Design review of a minibinder against a Glassbacteria PTS EIIA protein

Target, the PTS EIIA type-2 domain-containing protein from Candidatus Glassbacteria: MRLMDFISRENVAPDIKARNKEELLTELVGMLHTCGKIGDPAPLVKSLLEREKIMTTGIGRGIAVPHAVSPEVKDQSIILGRIPEGAEYESLDRAPVYFVFLLVGPPEEASIHLKTLARISRLIQHTNFVESIKKAVTAEDILKILAEEDGKHAG

Starting design, a minibinder of 69 residues: DEEEEEEEEEEYLEVREADPYDIAIFRALQKAVQGDDGGDKDDVREFDRALDRLVERYERFQEERRRRR

In silico complex, binder last:
């Protein structure tokens, strides 16, 4: 399984203006709605916020991985977001979030959801990836960096 | 130590079948971030192995459920 199987240019938002967690999640889920991946965005935003209350997905180094499994989602989907000004996210290191991996999927694909979450977590742990993604400016730059790192671990 | 982790995982199963594995992944990631000694490669490998074990455990759990249907 490769992350790039779920990501194309339309799944990348290189210039998000959201300033806090709720605004960020609302904007990202709105992209899924516009792409036809979900019907009503409100239940998914609520599920994402509820997951955040259990344990923040803002893991530090300016990155968050909001995620949820919900019946509203037709197929597993990933949105990549870059927030140049930073969003307040209650991250573990108390720093703003500058890059986000949104991962949502239907309940029937829970195993794929967990595998994808684990794969994203591996990429985040890799120091060169995080620094490279912070320097990216365009959606194409973000996709290129991700595809390169994803290829190193897929075999 | 491992018994305490298993008890926490079982407690979360009352909510959703995948939730304990999700939480375990993020707990492992938190430990990796807190132990930041400049990206020690042994720490990265240990993190990867822990993730593989969590995913494999969940997949075995799901396979056993499908066989009972």
């Amino acid at each position: 399984m490769r992350l790039m199987d779920f990501i194309s240019r339309e799944n990348v938002a290189p210039d998000i203006k959201a300033r806090n967690k709720e605004e960020l999640l609302t904007e990202l889920v709105g992209m899924l709605h516009t792409c036809g991946k979900i019907g009503d965005p409100a239940p998914l935003v609520k599920s994402l916020l509820e997951r955040e209350k259990i344990m923040t997905t803002g893991i530090g180094r300016g990155i968050a991985v909001p995620h949820a499994v919900s019946p509203e989602v037709k197929d597993q989907s990933i949105i990549l977001g870059r927030i140049p000004e930073g969003a307040e996210y209650e991250s573990l290191d108390r720093a703003p979030v500058y890059f986000v991996f949104l991962l949502v999927g239907p309940p029937e694909e829970a195993s794929i959801h967990l595998k994808t979450l684990a794969r994203i977590s591996r990429l985040i742990q890799h120091t060169n990836f995080v620094e490279s993604i912070k320097k990216a400016v365009t959606a194409e730059d973000i996709l290129k960096i991700l595809a390169e790192e994803d290829g190193k671990h897929a075999g | 130590d491992e018994e305490e982790e298993e008890e926490e995982e079982e407690e979360y199963l009352e909510v959703r079948e995948a939730d304990p594995y999700d939480i375990a992944i993020f707990r492992a990631l938190q430990k990796a971030v807190q132990g930041d000694d400049g990206g020690d490669k042994d720490d990265v490998r240990e993190f990867d192995r822990a993730l593989d074990r969590l995913v494999e455990r969940y997949e075995r759990f799901q396979e056993e459920r499908r066989r009972r249907r």

The site combined a largely hydrophobic helical face of the target (Leu114, Leu117, Ala118) with a neighboring patch around Ile54, Met55, Ile59, Val65 and His67. The binder's first helix spanned both areas and formed a salt bridge with target Arg51. Its second helix lay along the helical face, pairing acidic side chains with target Lys115 and Arg122. All structures and outcomes here were computed, so experiments might show different effects on binding.

1. D22E, I25K and F47M together were disfavored by the calculation, and the start remained the working design. Binder Asp22 had paired with target Arg51 and hydrogen-bonded to His67, while Ile25 lay against target Leu117 and Phe47 against Ser121 and Gln125. The variant could not be placed reliably. Lysine may have been a poor fit for the hydrophobic face, but its effect was not isolated.

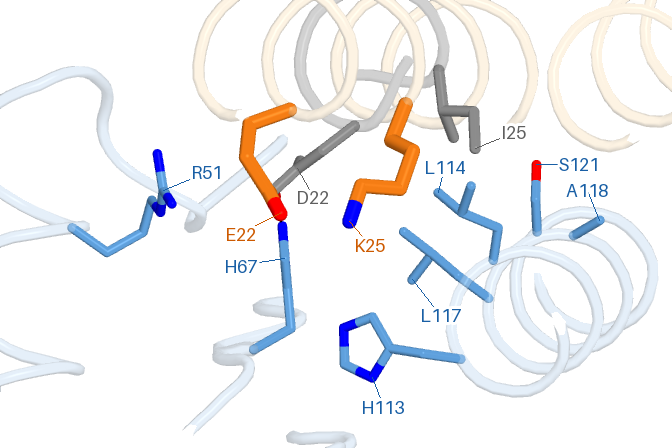
D22E and I25K, with old side chains in gray, new ones in orange, and target residues including Arg51, His67 and Leu117 in blue. Each close-up shows one of several predicted models, with close polar atoms joined by dashes; the text counts only contacts that most of the models share.

2. Y21A with D22P was disfavored and dropped. The pair removed the binder's ring against target Leu114 and its carboxylate beside target Arg51 and His67, and no dependable pose emerged. Proline may also have disturbed the helix, since it lacks a backbone hydrogen-bond donor.

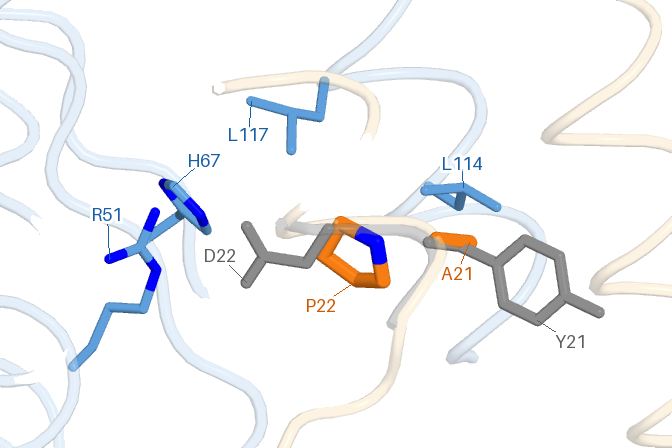
D22P and Y21A near target Arg51, His67, Leu114 and Leu117.

3. The next design combined I25L and Y58K, which the calculation disfavored. In the working design, which was retained, Ile25 touched target Leu117 and Tyr58 covered target Ala110, Ser111 and Leu114. The new arrangement was uncertain, leaving the loss of aromatic packing as only a possible explanation.

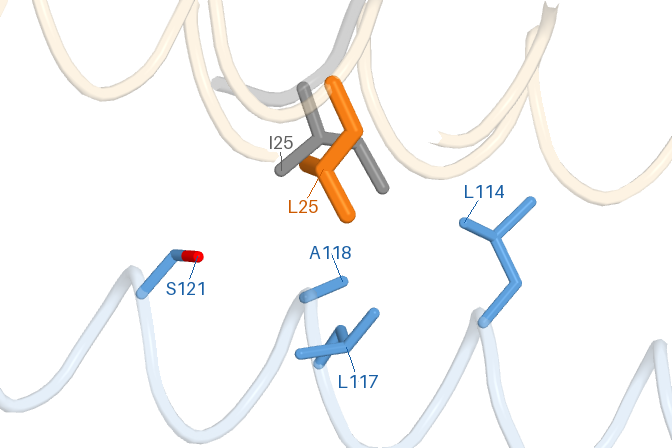
I25L among target Leu114, Leu117, Ala118 and Ser121.

4. R16Y and A32S left the prediction about level and were not kept. Binder position 16 had no lasting contact with either side chain. At position 32, alanine's packing on target Gln125 became a serine hydrogen bond to the same residue, apparently an even trade.

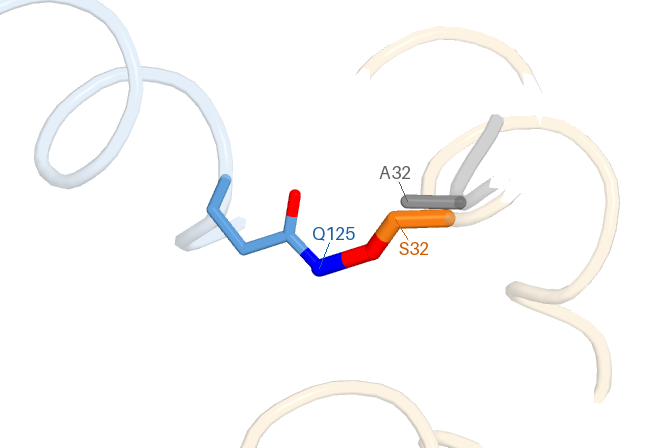
A32S beside target Gln125.

5. A design carrying A18I, D22T and I23F was favored by the calculation and became the working design. Binder Ile18 reached target Val69, Ala110 and Leu114, where alanine had made no steady contact. Thr22 exchanged aspartate's polar bonds for packing on target Leu114 and Leu117, and Phe23 kept target Ile54 and Met55 while adding Arg51. Binder Val15 also met target Val69 and Pro107, although some packing elsewhere lapsed. Broader hydrophobic coverage plausibly outweighed the lost salt bridge, with the credit belonging to the set.

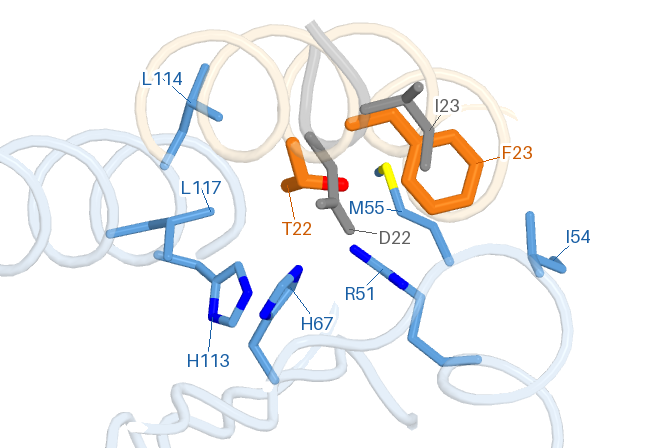
D22T and I23F with target Arg51, Ile54, Met55, His67, Leu114 and Leu117.

6. E14W plus V55E was disfavored, so neither went forward. Binder Glu14 had only grazed target Pro107, and tryptophan found no stable partner. Val55 had rested on target Leu114 and Lys115, whereas Glu55 formed a salt bridge with target Arg122. Binder Val15 and Ile18 also lost target Val69, suggesting that the new charge pair did not repay the lost packing.

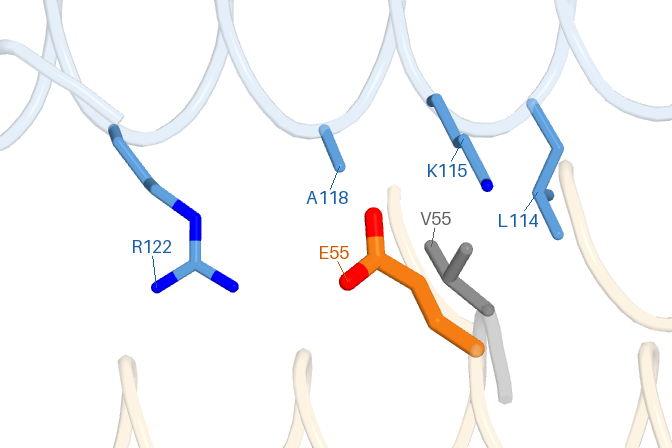
V55E near target Leu114, Lys115, Ala118 and Arg122.

7. With F26Y and E59L, the design was strongly disfavored and set aside. Binder Phe26 had nestled among target Thr57, Ile59, Val65 and His67, and Glu59 had paired with target Lys115. The variant had no trustworthy pose. An added hydroxyl may have crowded the pocket, and leucine could not keep the salt bridge, so either substitution could have been costly.

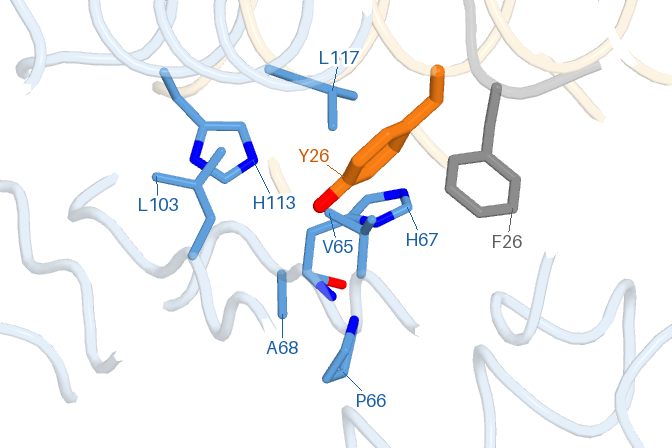
F26Y overlaid on the earlier design's pose, with target Val65, His67, Ala68, His113 and Leu117.

8. D19Y and F26I were favored, and both entered the working design. Binder Asp19 had lacked a steady partner, but Tyr19 lay against target Arg51 and hydrogen-bonded to the backbone of Val69. The smaller Ile26 kept target Val65 and His67 while trading Thr57 and Ile59 for Met55. Binder Thr22 gained a hydrogen bond to target His67, and Asp48 lost its salt bridge to target Arg122. The gain could have come from tyrosine's reach, the repacked pocket or both.

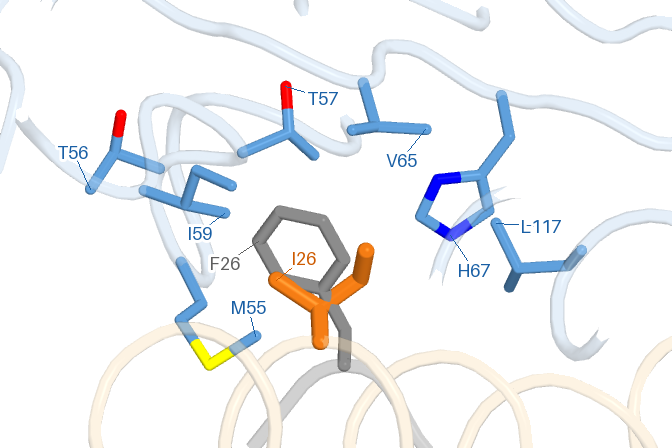
F26I among target Met55, Thr57, Ile59, Val65 and His67.

9. Pairing Y19F with F47V gave a design the calculation strongly disfavored, and it was discarded. Binder Phe19 touched target Arg51 and Ile54 but had no hydroxyl for the Val69 backbone. Val47 reached only target Gln125, where phenylalanine had also covered Ser121 and Arg122. Each substitution thus removed an interaction, and their shares of the loss could not be separated.

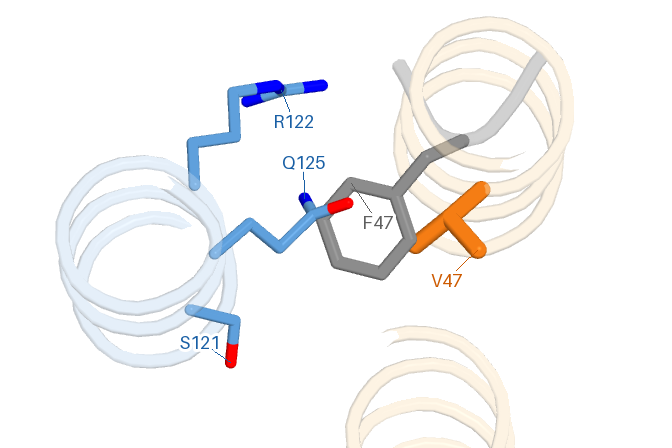
F47V beside target Ser121, Arg122 and Gln125.

10. F23Q, L51Y and V55L were heavily disfavored, leaving the working design unchanged. Binder Gln23 still touched target Ile54 and Met55, and Tyr51 still touched target Ala118, but position 55 lost target Leu114. Binder Ile25 also came away from target Leu114 and Ala118. One reading was that bulkier side chains on the second helix held the binder off the hydrophobic face.

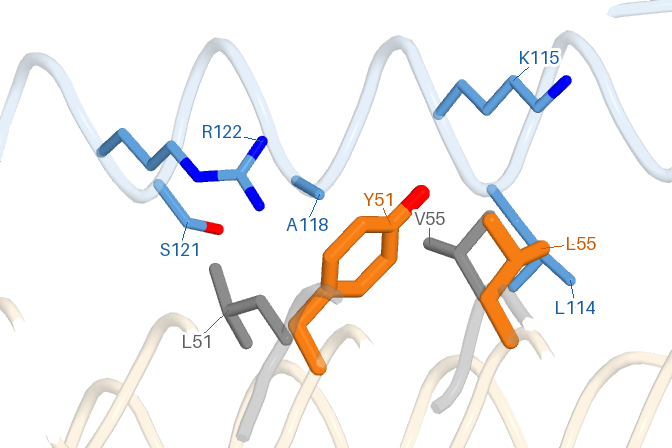
L51Y and V55L facing target Leu114, Lys115, Ala118 and Arg122.

11. The combination of E11I, Y21A and F23L was disfavored and not adopted. Binder position 11 lost a faint contact with target Glu108, while Ala21 kept target Leu114 and Leu23 kept Ile54 and Met55. The smaller side chains presumably covered those partners less fully than the rings had. Binder Val15 also parted from target Val69 and Pro107.

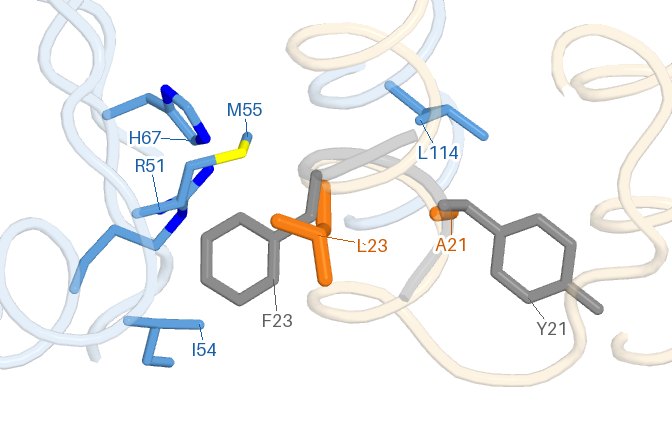
F23L and Y21A with target Ile54, Met55 and Leu114.

12. F23H with G39E was favored by the calculation and carried forward. Binder His23 kept target Met55, gave up Ile54, and both packed against and hydrogen-bonded to Arg51. In the binder's loop, Glu39 just brushed target Asn128, where glycine had no steady contact. Binder Asp48 regained its salt bridge to target Arg122, while Thr22 lost its hydrogen bond to target His67. A polar ring may have suited the position beside arginine, though it was not tested alone.

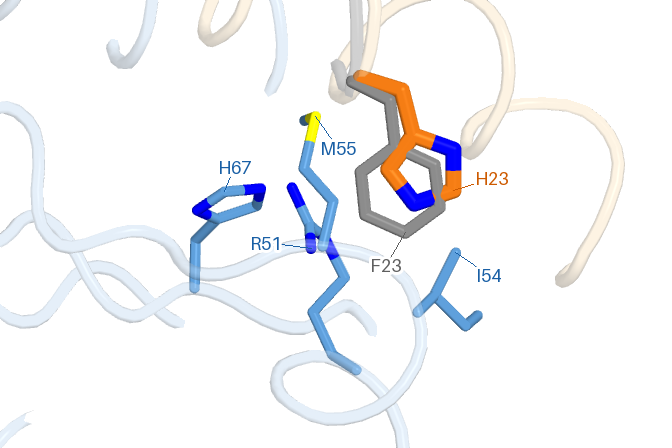
F23H near target Arg51, Ile54, Met55 and His67.

13. V44M and D48Q made no appreciable difference, and the working design stood. Binder Met44 touched target His126 as valine had. Gln48 replaced the salt bridge to target Arg122 with simple packing, suggesting that this charge pair was dispensable.

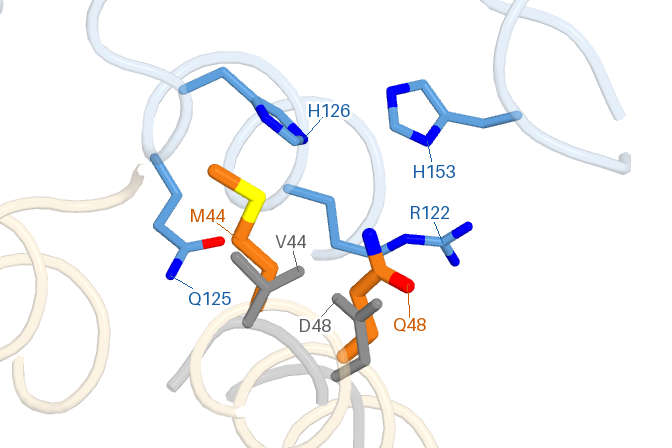
V44M and D48Q with target Arg122, Gln125 and His126.

14. For H23Q and G38E, the calculation was essentially indifferent, and neither was kept. Binder Gln23 held target Met55 but lost Arg51. Glu38 gave up glycine's glancing contacts with target Gln125, His126 and Thr127. The histidine's hydrogen bond therefore seemed inessential.

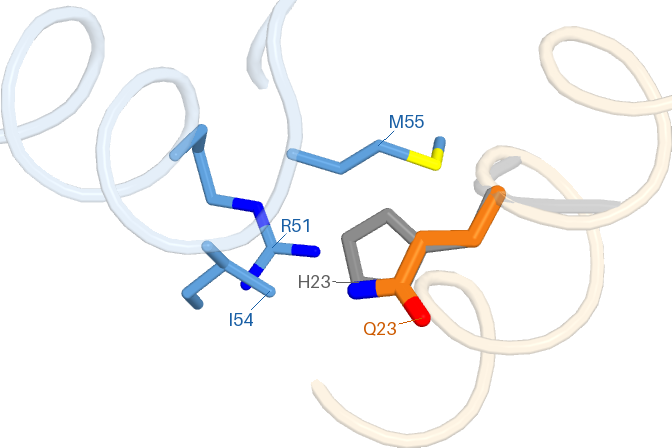
H23Q beside target Arg51, Ile54 and Met55.

15. E14I and T22E produced a favored design, which became the working design. Binder Ile14 settled against target Pro107, where glutamate had no steady contact. Glu22 kept threonine's packing on target His67 and Leu117, and added a salt bridge to Arg51 and a hydrogen bond to His113. Its length probably let it pack while reaching polar partners, though Ile14 may have shared the credit. Glu22 had also appeared in the disfavored first design, so the surrounding substitutions evidently mattered.

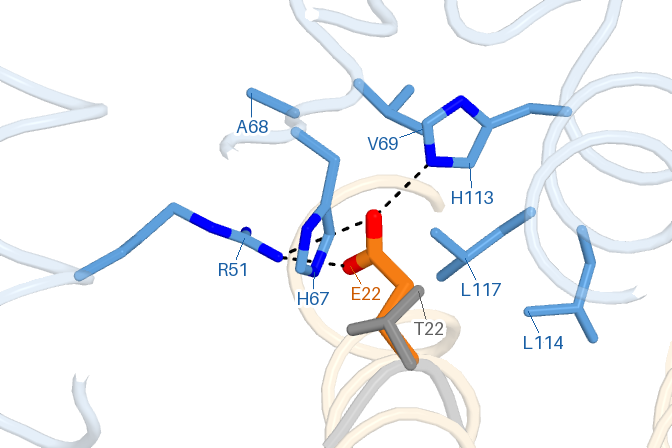
T22E among target Arg51, His67, His113 and Leu117.

16. E11L together with P20R was strongly disfavored and left behind. Binder Leu11 removed a negative charge near target Glu108 and kept Pro107, but lost Pro71. Binder position 20 had no steady contact before or after, while packing on target Val69, Gln125 and His126 fell away elsewhere. The contacts did not readily explain so large a drop, although replacing proline may have altered the helix's shape.

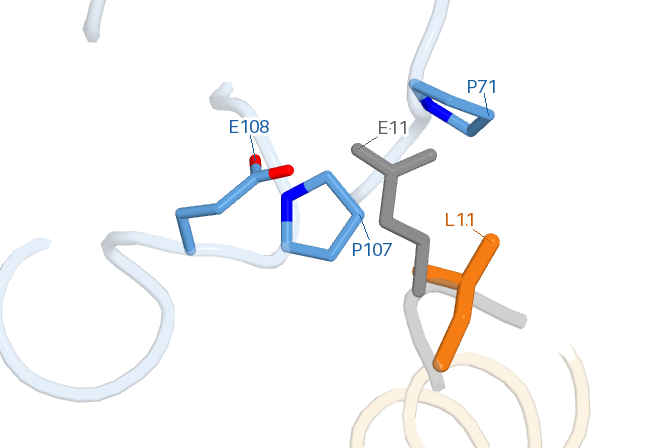
E11L near target Pro71, Pro107 and Glu108.

Design 15 was the best overall, strongly favored over the start and with a confidently predicted interface. It carried E14I, A18I, D19Y, D22E, I23H, F26I and G39E.

Final design: DEEEEEEEEEEYLIVREIYPYEHAIIRALQKAVQGDDGEDKDDVREFDRALDRLVERYERFQEERRRRR

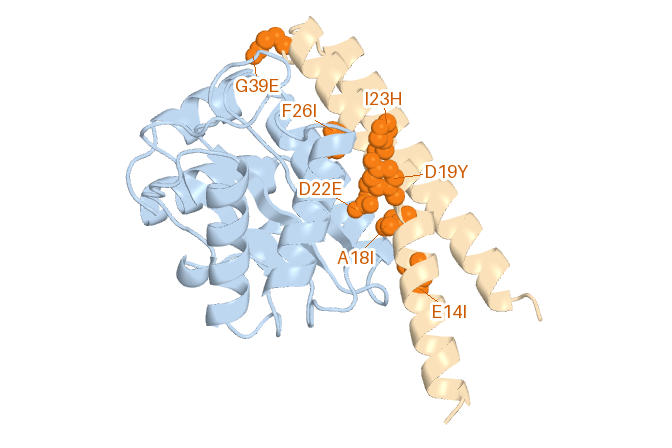
The whole final complex, with the target in pale blue, the binder in pale orange and side chains that differ from the start as orange spheres.

The predictions favored a first helix with extended hydrophobic coverage: binder Ile14, Val15 and Ile18 over target Pro107, Val69 and Ala110, binder Tyr21 and Ile25 on the target's Leu114 face, and binder Ile26 against target Met55 and His67. Near target Arg51, they favored side chains that could both pack and make polar bonds, namely binder Tyr19, Glu22 and histidine or glutamine at 23. On the second helix, the favored designs kept aromatic Phe47 and Tyr58, moderately sized Leu51 and Val55, and acidic Asp52 and Glu59 facing target Arg122 and Lys115. Binder positions 32, 44 and 48 tolerated modest changes.

The predictions argued against placing charge at binder positions 25, 55 or 58, shrinking 21 or 47, enlarging 51 and 55 together, combining Tyr26 with Leu59, and adding proline at 22 or removing it at 20. Each caution came from a combined substitution, so none was established for a single position.